Biochemist: The target is a bacteriocin immunity protein, or possibly one domain of it: MFSLFKSHTTNEKEVYQELKEFYDSFFSDIYNEMNIDRYRQIRDVIGLVINKFDENDHPLEYTSKLVMYIQARVAMSHLHLTDEQVKIMRKLTESTKYINLSYVYLSPIDSAEQFVKI

The starting binder is a nanobody: DVQLVESGGGLVQPGGSLRLSCAASGFTFSDSIMGWFRQAPGKEREFIGTINPVTGNKWYAVSEKGRFTISRDNSKNTLYLQMNSLRPEDTAVYYCARLVVPGSNGPDNYWGQGTLVTVSS

This is the structural model for those sequences.
């Protein structure tokens, strides 16, 4: 068994800091009452994944789900992220590309409810 | 240049099955997250599902879970959508997509031209 894959894939503390930076980026001045509704759900799901880190509840697995959710949401709703947000997405994608989701409850991507359940 | 060519659409009776293919070229398919979407006349584009290139992890929209199966064959640069138990409300143009996260100056997601699926008795 290759038990070293967690020690060779990513640092959970680094991913946690990247998620906090990502979350905070949706409070910048480019978002206002006219456009924030299009991005609020993404911001809120990031917050839910941050909570999974605080609970020590499969945090990297939920981060992998988050990456796929955001990619689908952006495509479906024709959203654009800032260049800095895109850089964060690339880091999160790289950090989770080998995470196996077979042992994590999988909910449909189009619902934030998937991140409320244990 | 990136090309995505969907095929396999057509007319099918309710309850039938159909397998769509998406032939990809012009990018490294084996490193790309791919997805299926559809758009019925007069409706907004609808997400169907996505598949991770490395782990094969799949995600489906709630409404499609259990009837549709996404798969990929990296050796053939091809994405598939198996659709079973088709209903008239599945009538739409089906698109495959290479999913990127567009930035302020970056490229948008790339879409194929689509393949029409008509479910009618």
């Amino acid at each position: 068994m290759f038990s070293l894959f967690k020690s060779h894939t990513t640092n959970e503390k680094e991913v946690y800091q990247e998620l906090k930076e990502f979350y905070d980026s949706f409070f910048s001045d480019i978002y206002n009452e006219m456009n924030i509704d299009r991005y609020r759900q993404i911001r809120d799901v990031i917050g839910l994944v941050i909570n999974k880190f605080d609970e020590n509840d499969h945090p990297l697995e939920y981060t992998s789900k988050l990456v796929m959710y955001i990619q689908a949401r952006v495509a479906m709703s024709h959203l654009h992220l800032t260049d800095e947000q895109v850089k964060i997405m690339r880091k999160l994608t790289e950090s989770t590309k080998y995470i196996n989701l077979s042992y994590v409850y999988l909910s449909p991507i189009d619902s934030a409810e998937q991140f409320v359940k244990i | 240049d990136v090309q995505l060519v969907e095929s396999g659409g057509g007319l099918v009776q309710p309850g039938g099955s159909l397998r769509l293919s998406c032939a990809a070229s012009g990018f490294t398919f084996s490193d790309s997250i791919m997805g299926w979407f559809r758009q019925a006349p007069g409706k907004e584009r609808e997400f169907i599902g996505t598949i991770n290139p490395v782990t094969g992890n799949k995600w489906y929209a709630v409404s499609e879970k259990g009837r549709f199966t996404i798969s990929r064959d990296n050796s053939k640069n091809t994405l598939y959508l198996q659709m079973n138990s088709l209903r008239p409300e599945d009538t739409a143009v089906y698109y495959c997509a290479r999913l990127v996260v567009p930035g302020s100056n970056g490229p948008d997601n790339y879409w194929g031209q689509g393949t029409l699926v008509t479910v009618s008795s």

Where do they meet?

Structural biologist: The binder's CDR2 lies against target M68 and the loop from Y98 to L101. CDR3 reaches target Q71, A75, H80, L81 and M89, while framework F37 and F47 cover target M76. Numbering is sequential along each chain, with no antibody scheme. All structures and binding outcomes here are computed rather than measured, so they may be mistaken.

Biochemist: The first mutant makes the binder replacements N57D and G103H. What happens?

Structural biologist: N57 hydrogen-bonds to the backbone of target I99 and rests on L101, while G103 grazes target H80, L81, D83 and V86. The mutant underperforms the start in silico. It has no reliable predicted pose, so contacts cannot say which replacement is responsible.

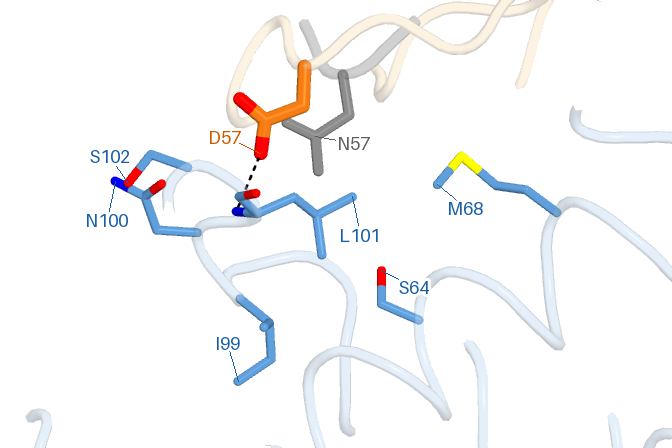
Binder N57D near target I99 and L101, with the old side chain gray, the new one orange and target residues blue. Here and below, any dashes link polar atoms that lie close in one sampled model; the discussion ignores those that don't recur across predictions.

Biochemist: What about V101M with G103M?

Structural biologist: V101 sits against target L81 and M89, with G103 skimming the surface nearby. By the model, this mutant is far less likely to bind. It cannot be placed with confidence; perhaps the longer side chains crowd the CDR3 tip.

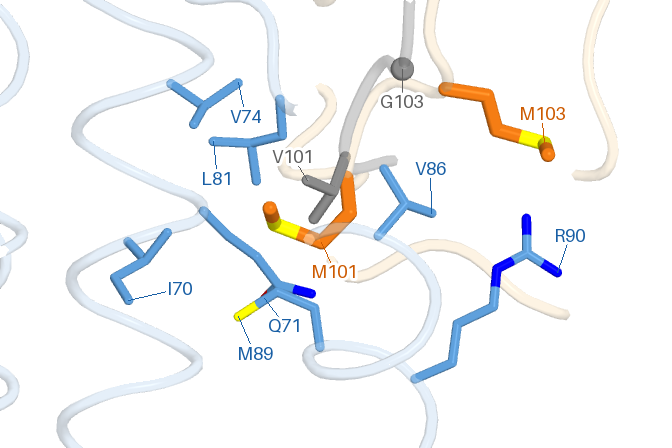
Binder V101M and G103M near target L81, V86 and M89.

Biochemist: And I33Y, L99F and G106I?

Structural biologist: I33 only brushes target Q71, L99 leans on it, and G106 has no lasting contact. This mutant outperforms the start in silico and becomes the parent sequence. Y33 now meets target M68, Q71 and T93, and F99 covers target Q71, A72 and A75, while I106 finds no steady partner. The aromatic rings probably cover the helical surface more fully, though no replacement is tested alone.

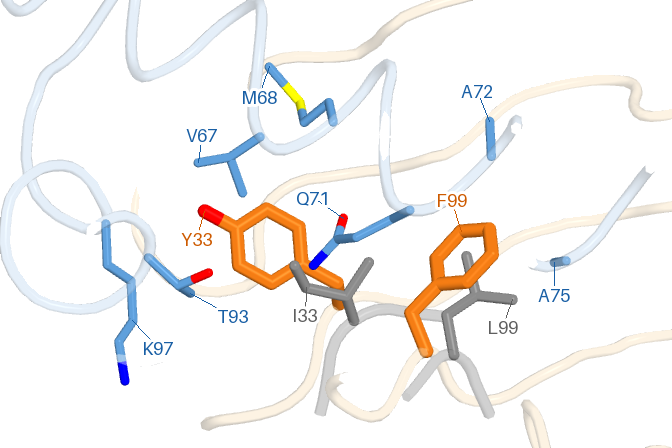
Binder I33Y and L99F with target M68, Q71, A72, A75 and T93.

Biochemist: On that background, what do N52S and V101I do?

Structural biologist: N52 hydrogen-bonds to the backbone of target K97, and V101 touches target M89. The pair is superior by the score, so both join the parent sequence. S52 merely grazes target M68, but I101 reaches target Q71 as well as M89, and binder T55 gains packing and a backbone hydrogen bond at target I99. Isoleucine may fill its space better, and the smaller serine may let CDR2 settle against the target loop.

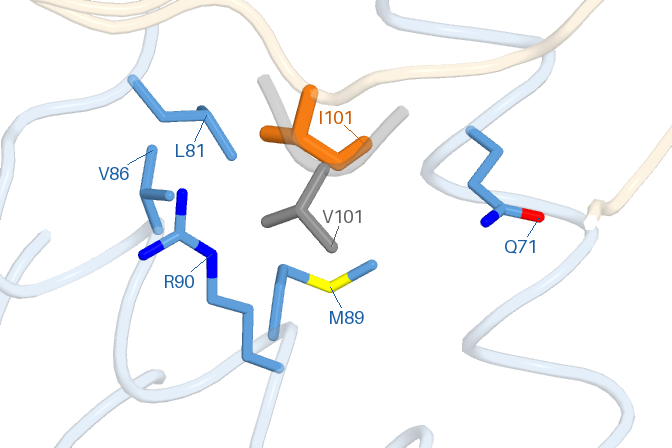
Binder V101I with target Q71, L81 and M89.

Biochemist: How do T55V and D108I fare?

Structural biologist: T55 lies along target Y98, I99 and N100 and bonds to the I99 backbone; D108 has no steady partner. The mutant is inferior to the parent sequence by the score. V55 keeps only target Y98, and I108 makes no stable contact. Exchanging a hydroxyl for a methyl removes the hydrogen bond, and the reduced coverage of the loop may explain the decline.

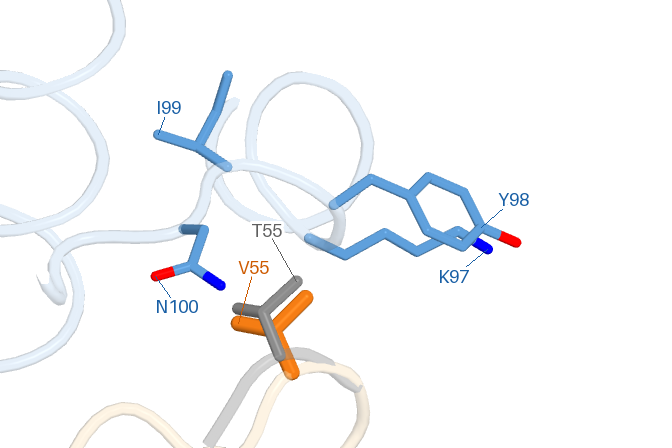
Binder T55V beside target Y98, I99 and N100.

Biochemist: What of W59D and I101V?

Structural biologist: W59 rests on target M68 and Y69, and I101 on target Q71 and M89. This mutant underperforms badly in silico, with no dependable pose. Valine at binder position 101 is compatible with a pose in earlier designs, so I mainly suspect W59D, which trades a broad ring for a small charged group beside nonpolar side chains.

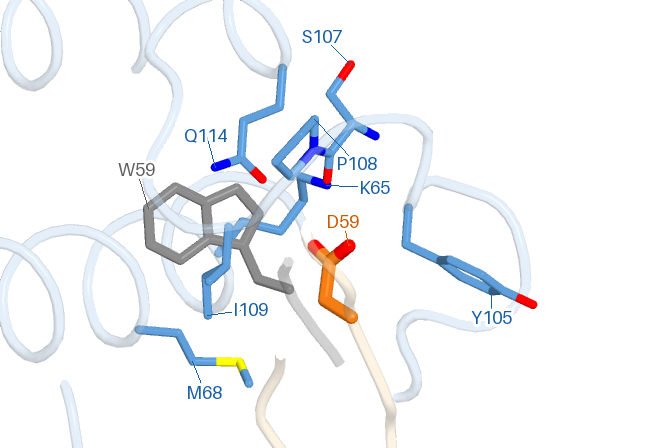
Binder W59D near target K65, M68 and P108.

Biochemist: And K58T, V100T and N105G?

Structural biologist: K58 and V100 make no consistent contact, and N105 just reaches target D83. The model rates the mutant less likely to bind than the parent sequence. None of the new residues engages the target steadily, so the contacts leave this unexplained.

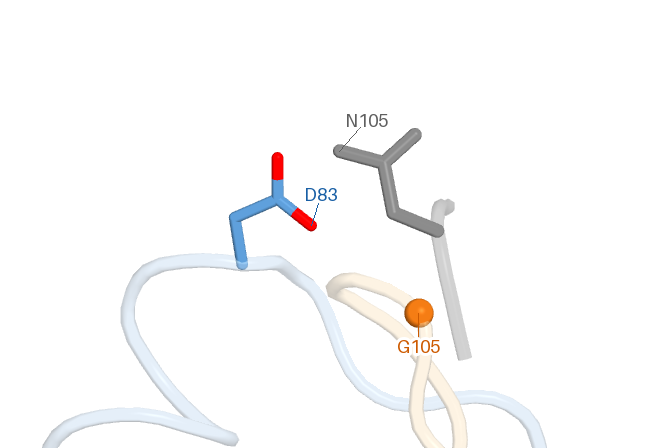
Binder N105G near target D83.

Biochemist: What happens with T55N and I101K?

Structural biologist: T55 holds the target loop at Y98 to N100, and I101 contacts target Q71 and M89. By the score, the result is far inferior. No convincing pose emerges. Burying a lysine's charge beside methionine could be costly, though T55N may contribute.

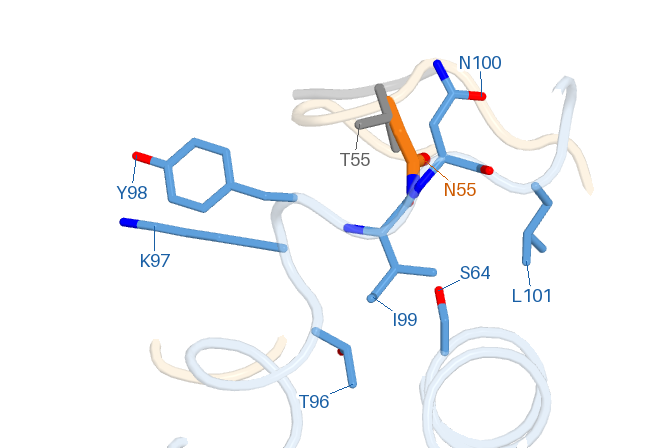
Binder T55N, laid onto the parent sequence's pose, near target Y98, I99 and N100.

Biochemist: How about N57D with I101S?

Structural biologist: In this parent sequence, N57 touches target M68 and L101 and bonds to the backbone of target I99 and L101. Binder I101 sits on target Q71 and M89. Binding is much less likely, by the model, and the pose is uncertain. Aspartate lacks asparagine's side-chain hydrogen-bond donor, and serine gives up nonpolar bulk; either could matter.

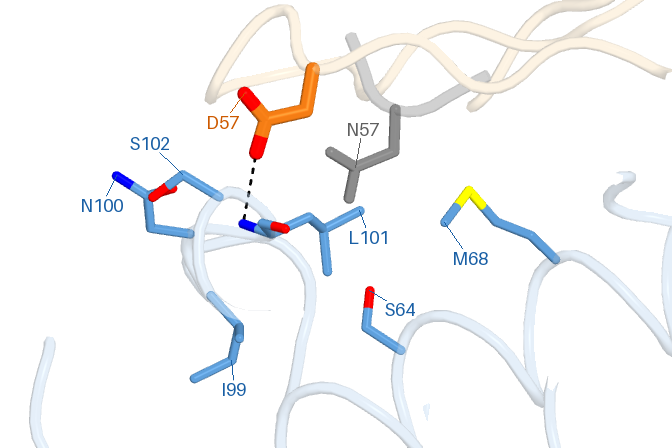
Binder N57D beside target M68, I99 and L101.

Biochemist: And Y33F with N57Q?

Structural biologist: Y33 contacts target V67, M68, Q71 and T93, while N57 bridges target M68 and the loop backbone. The mutant greatly underperforms in silico. F33 loses target V67, Q57 bonds to the backbone of target L101 and S102 instead of I99 and L101, and binder T55 stops packing against target I99. The longer amide may shift CDR2 along the loop, but the missing tyrosine hydroxyl could also count.

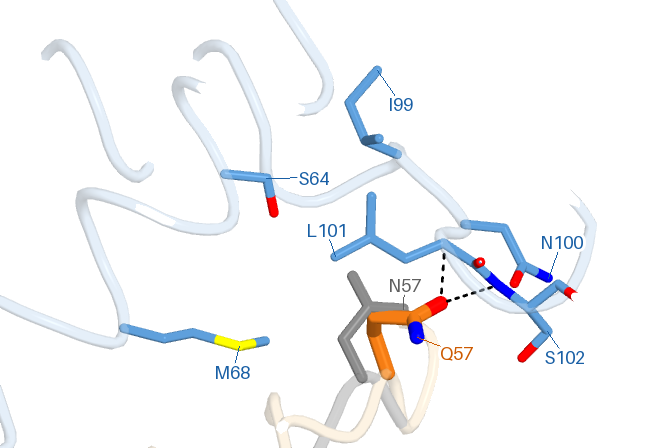
Binder N57Q with target I99, L101 and S102.

Biochemist: What do Y33A and S52D give?

Structural biologist: Y33 spans the target patch around M68 and Q71, and S52 lightly touches target M68. The model makes this mutant far less likely to bind and offers no trustworthy pose. Plausibly, alanine leaves a gap while aspartate brings charge to a nonpolar surface.

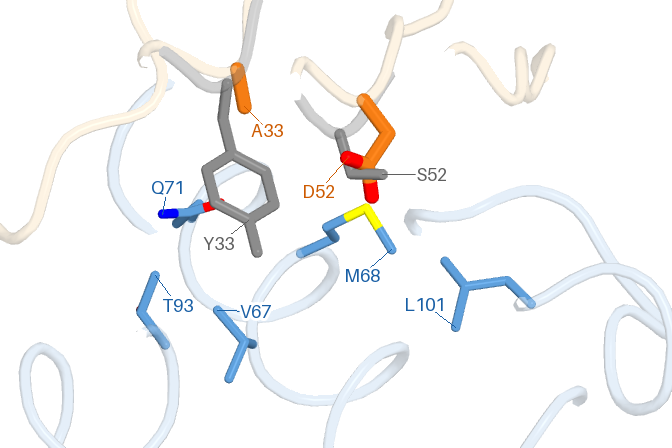
Binder Y33A and S52D near target V67, M68, Q71 and T93.

Biochemist: What about T55N, N57D and P102S together?

Structural biologist: T55 and N57 both bond to the backbone of target I99, and P102 rests against target V74. The combination is far inferior by the score. With no reliable pose, I can only infer that it disturbs CDR2, the proline-stiffened CDR3 tip, or both.

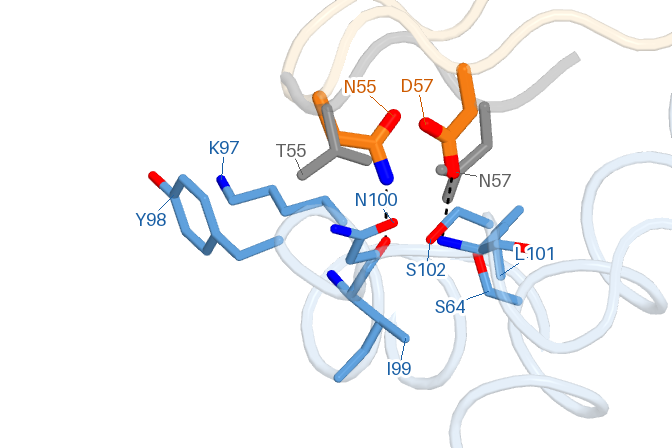
Binder T55N and N57D along target Y98 to S102.

Biochemist: And N57D, F99M and D108G?

Structural biologist: N57 grips the target loop, F99 lies over target Q71 and A75, and D108 has no regular contact. In silico, the mutant underperforms by a wide margin, and its placement is unresolved. N57D is a recurring suspect, although losing the ring or loosening CDR3 with glycine could add to the cost.

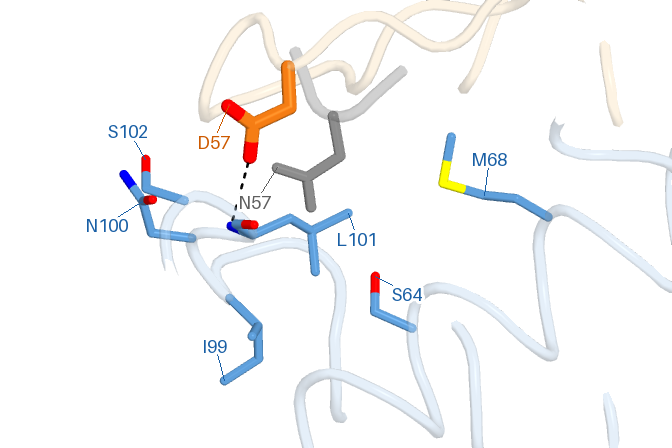
Binder N57D near target I99, N100 and L101.

Biochemist: How does the set Y33F, N57D and F99Y do?

Structural biologist: Y33 and F99 share target Q71, while N57 holds the backbone of target I99 and L101. This mutant is much less likely to bind, by the model. The nanobody adopts a different pose: F33 meets target M68 and I109, Y99 also meets I109, and D57 bonds to target Q71 and touches T93. These new contacts apparently do not make up for the arrangement they displace.

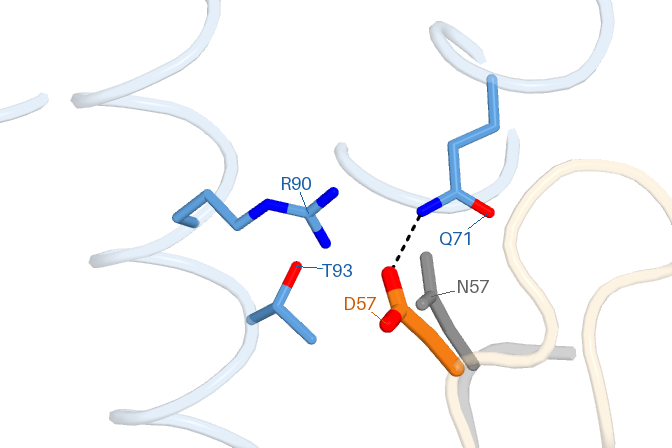
Binder N57D near target Q71, R90 and T93, with the old binder laid onto the new pose.

Biochemist: What about N57L, F99Y and N109L?

Structural biologist: N57 makes its loop hydrogen bonds, F99 covers target Q71 and A75, and N109 skims target A75. The score ranks this mutant far inferior, and no firm pose is found. Leucine is about asparagine's size but its side chain cannot hydrogen-bond, so shape alone may be insufficient there. The other replacements leave that uncertain.

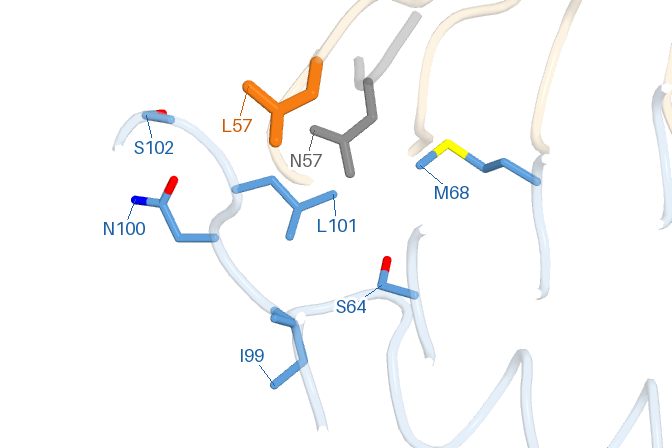
Binder N57L beside target M68, I99 and L101.

Biochemist: And T55M with F99Y?

Structural biologist: T55 touches target Y98, I99 and N100 and bonds to the I99 backbone; F99 touches target Q71 and A75. The mutant outperforms the parent sequence in silico and takes its place. M55 loses the hydrogen bond but keeps the packing along the loop, unlike valine, suggesting that coverage matters more than that bond. Y99 adds target A72, and the backbone of binder P107 gains a hydrogen bond to target H80. Credit cannot be divided, but the earlier losses involving F99Y now seem more attributable to its companions.

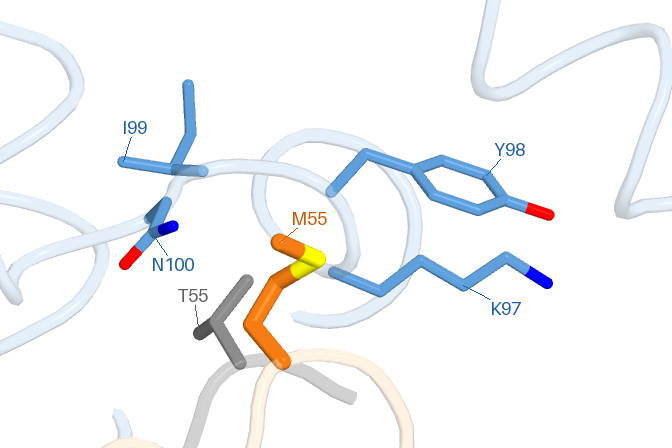
Binder T55M with target Y98, I99 and N100.

Biochemist: From there, what do N57S and W59F do?

Structural biologist: N57 contacts target M68 and L101 and bonds to the loop backbone, while W59 lies on target M68 and Y69. By the model, binding becomes far less likely. S57 keeps the backbone bonds but loses target M68; F59 keeps tryptophan's partners and adds target K65. Binder Y33 also loses target V67, and binder P107 its bond to target H80. The smaller side chains may fit less snugly, even with the loop bonds intact.

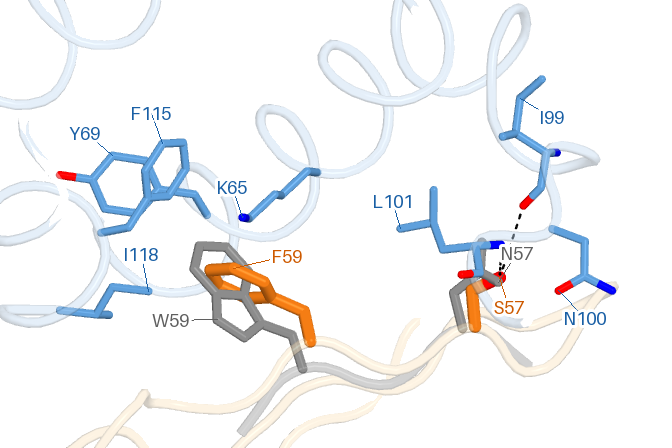
Binder N57S and W59F near target K65, Y69, I99 and L101.

Biochemist: Which design is best overall?

Structural biologist: The one carrying I33Y, N52S, T55M, L99Y, V101I and G106I. It is far superior to the start by the score, with a confidently predicted interface.

Its sequence is: DVQLVESGGGLVQPGGSLRLSCAASGFTFSDSYMGWFRQAPGKEREFIGTISPVMGNKWYAVSEKGRFTISRDNSKNTLYLQMNSLRPEDTAVYYCARYVIPGSNIPDNYWGQGTLVTVSS

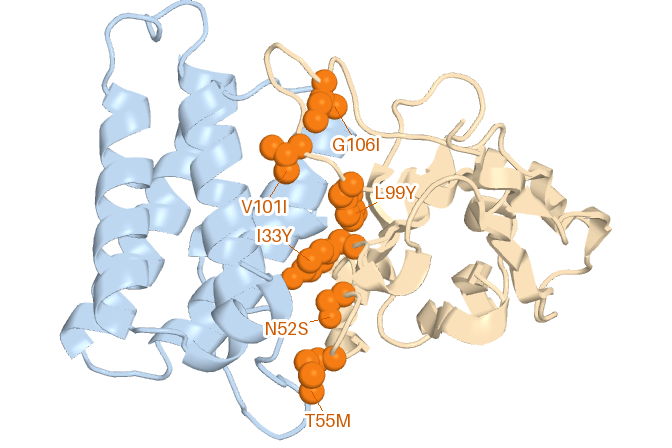
The final complex, with the target pale blue, the binder pale orange and side chains that differ from the start as orange spheres.

Biochemist: So what does this target want from a binder?

Structural biologist: The predictions favor aromatic cover for the target helix from V67 to A75, supplied by binder Y33, W59 and Y99, with framework F37, F47 and W111 alongside. At the target's Y98 to L101 loop, they favor a side chain at binder position 55 that packs broadly, such as methionine, and asparagine at 57, which combines backbone hydrogen bonds with contact to target M68. In CDR3, they favor nonpolar I101 and P102 against target M89, L81 and V74.

They disfavor mutants that replace binder N57, strip the rings from 33 or 59, add charge at 52, 59 or 101, or enlarge G103. Because the replacements come in groups, each of these preferences remains an inference.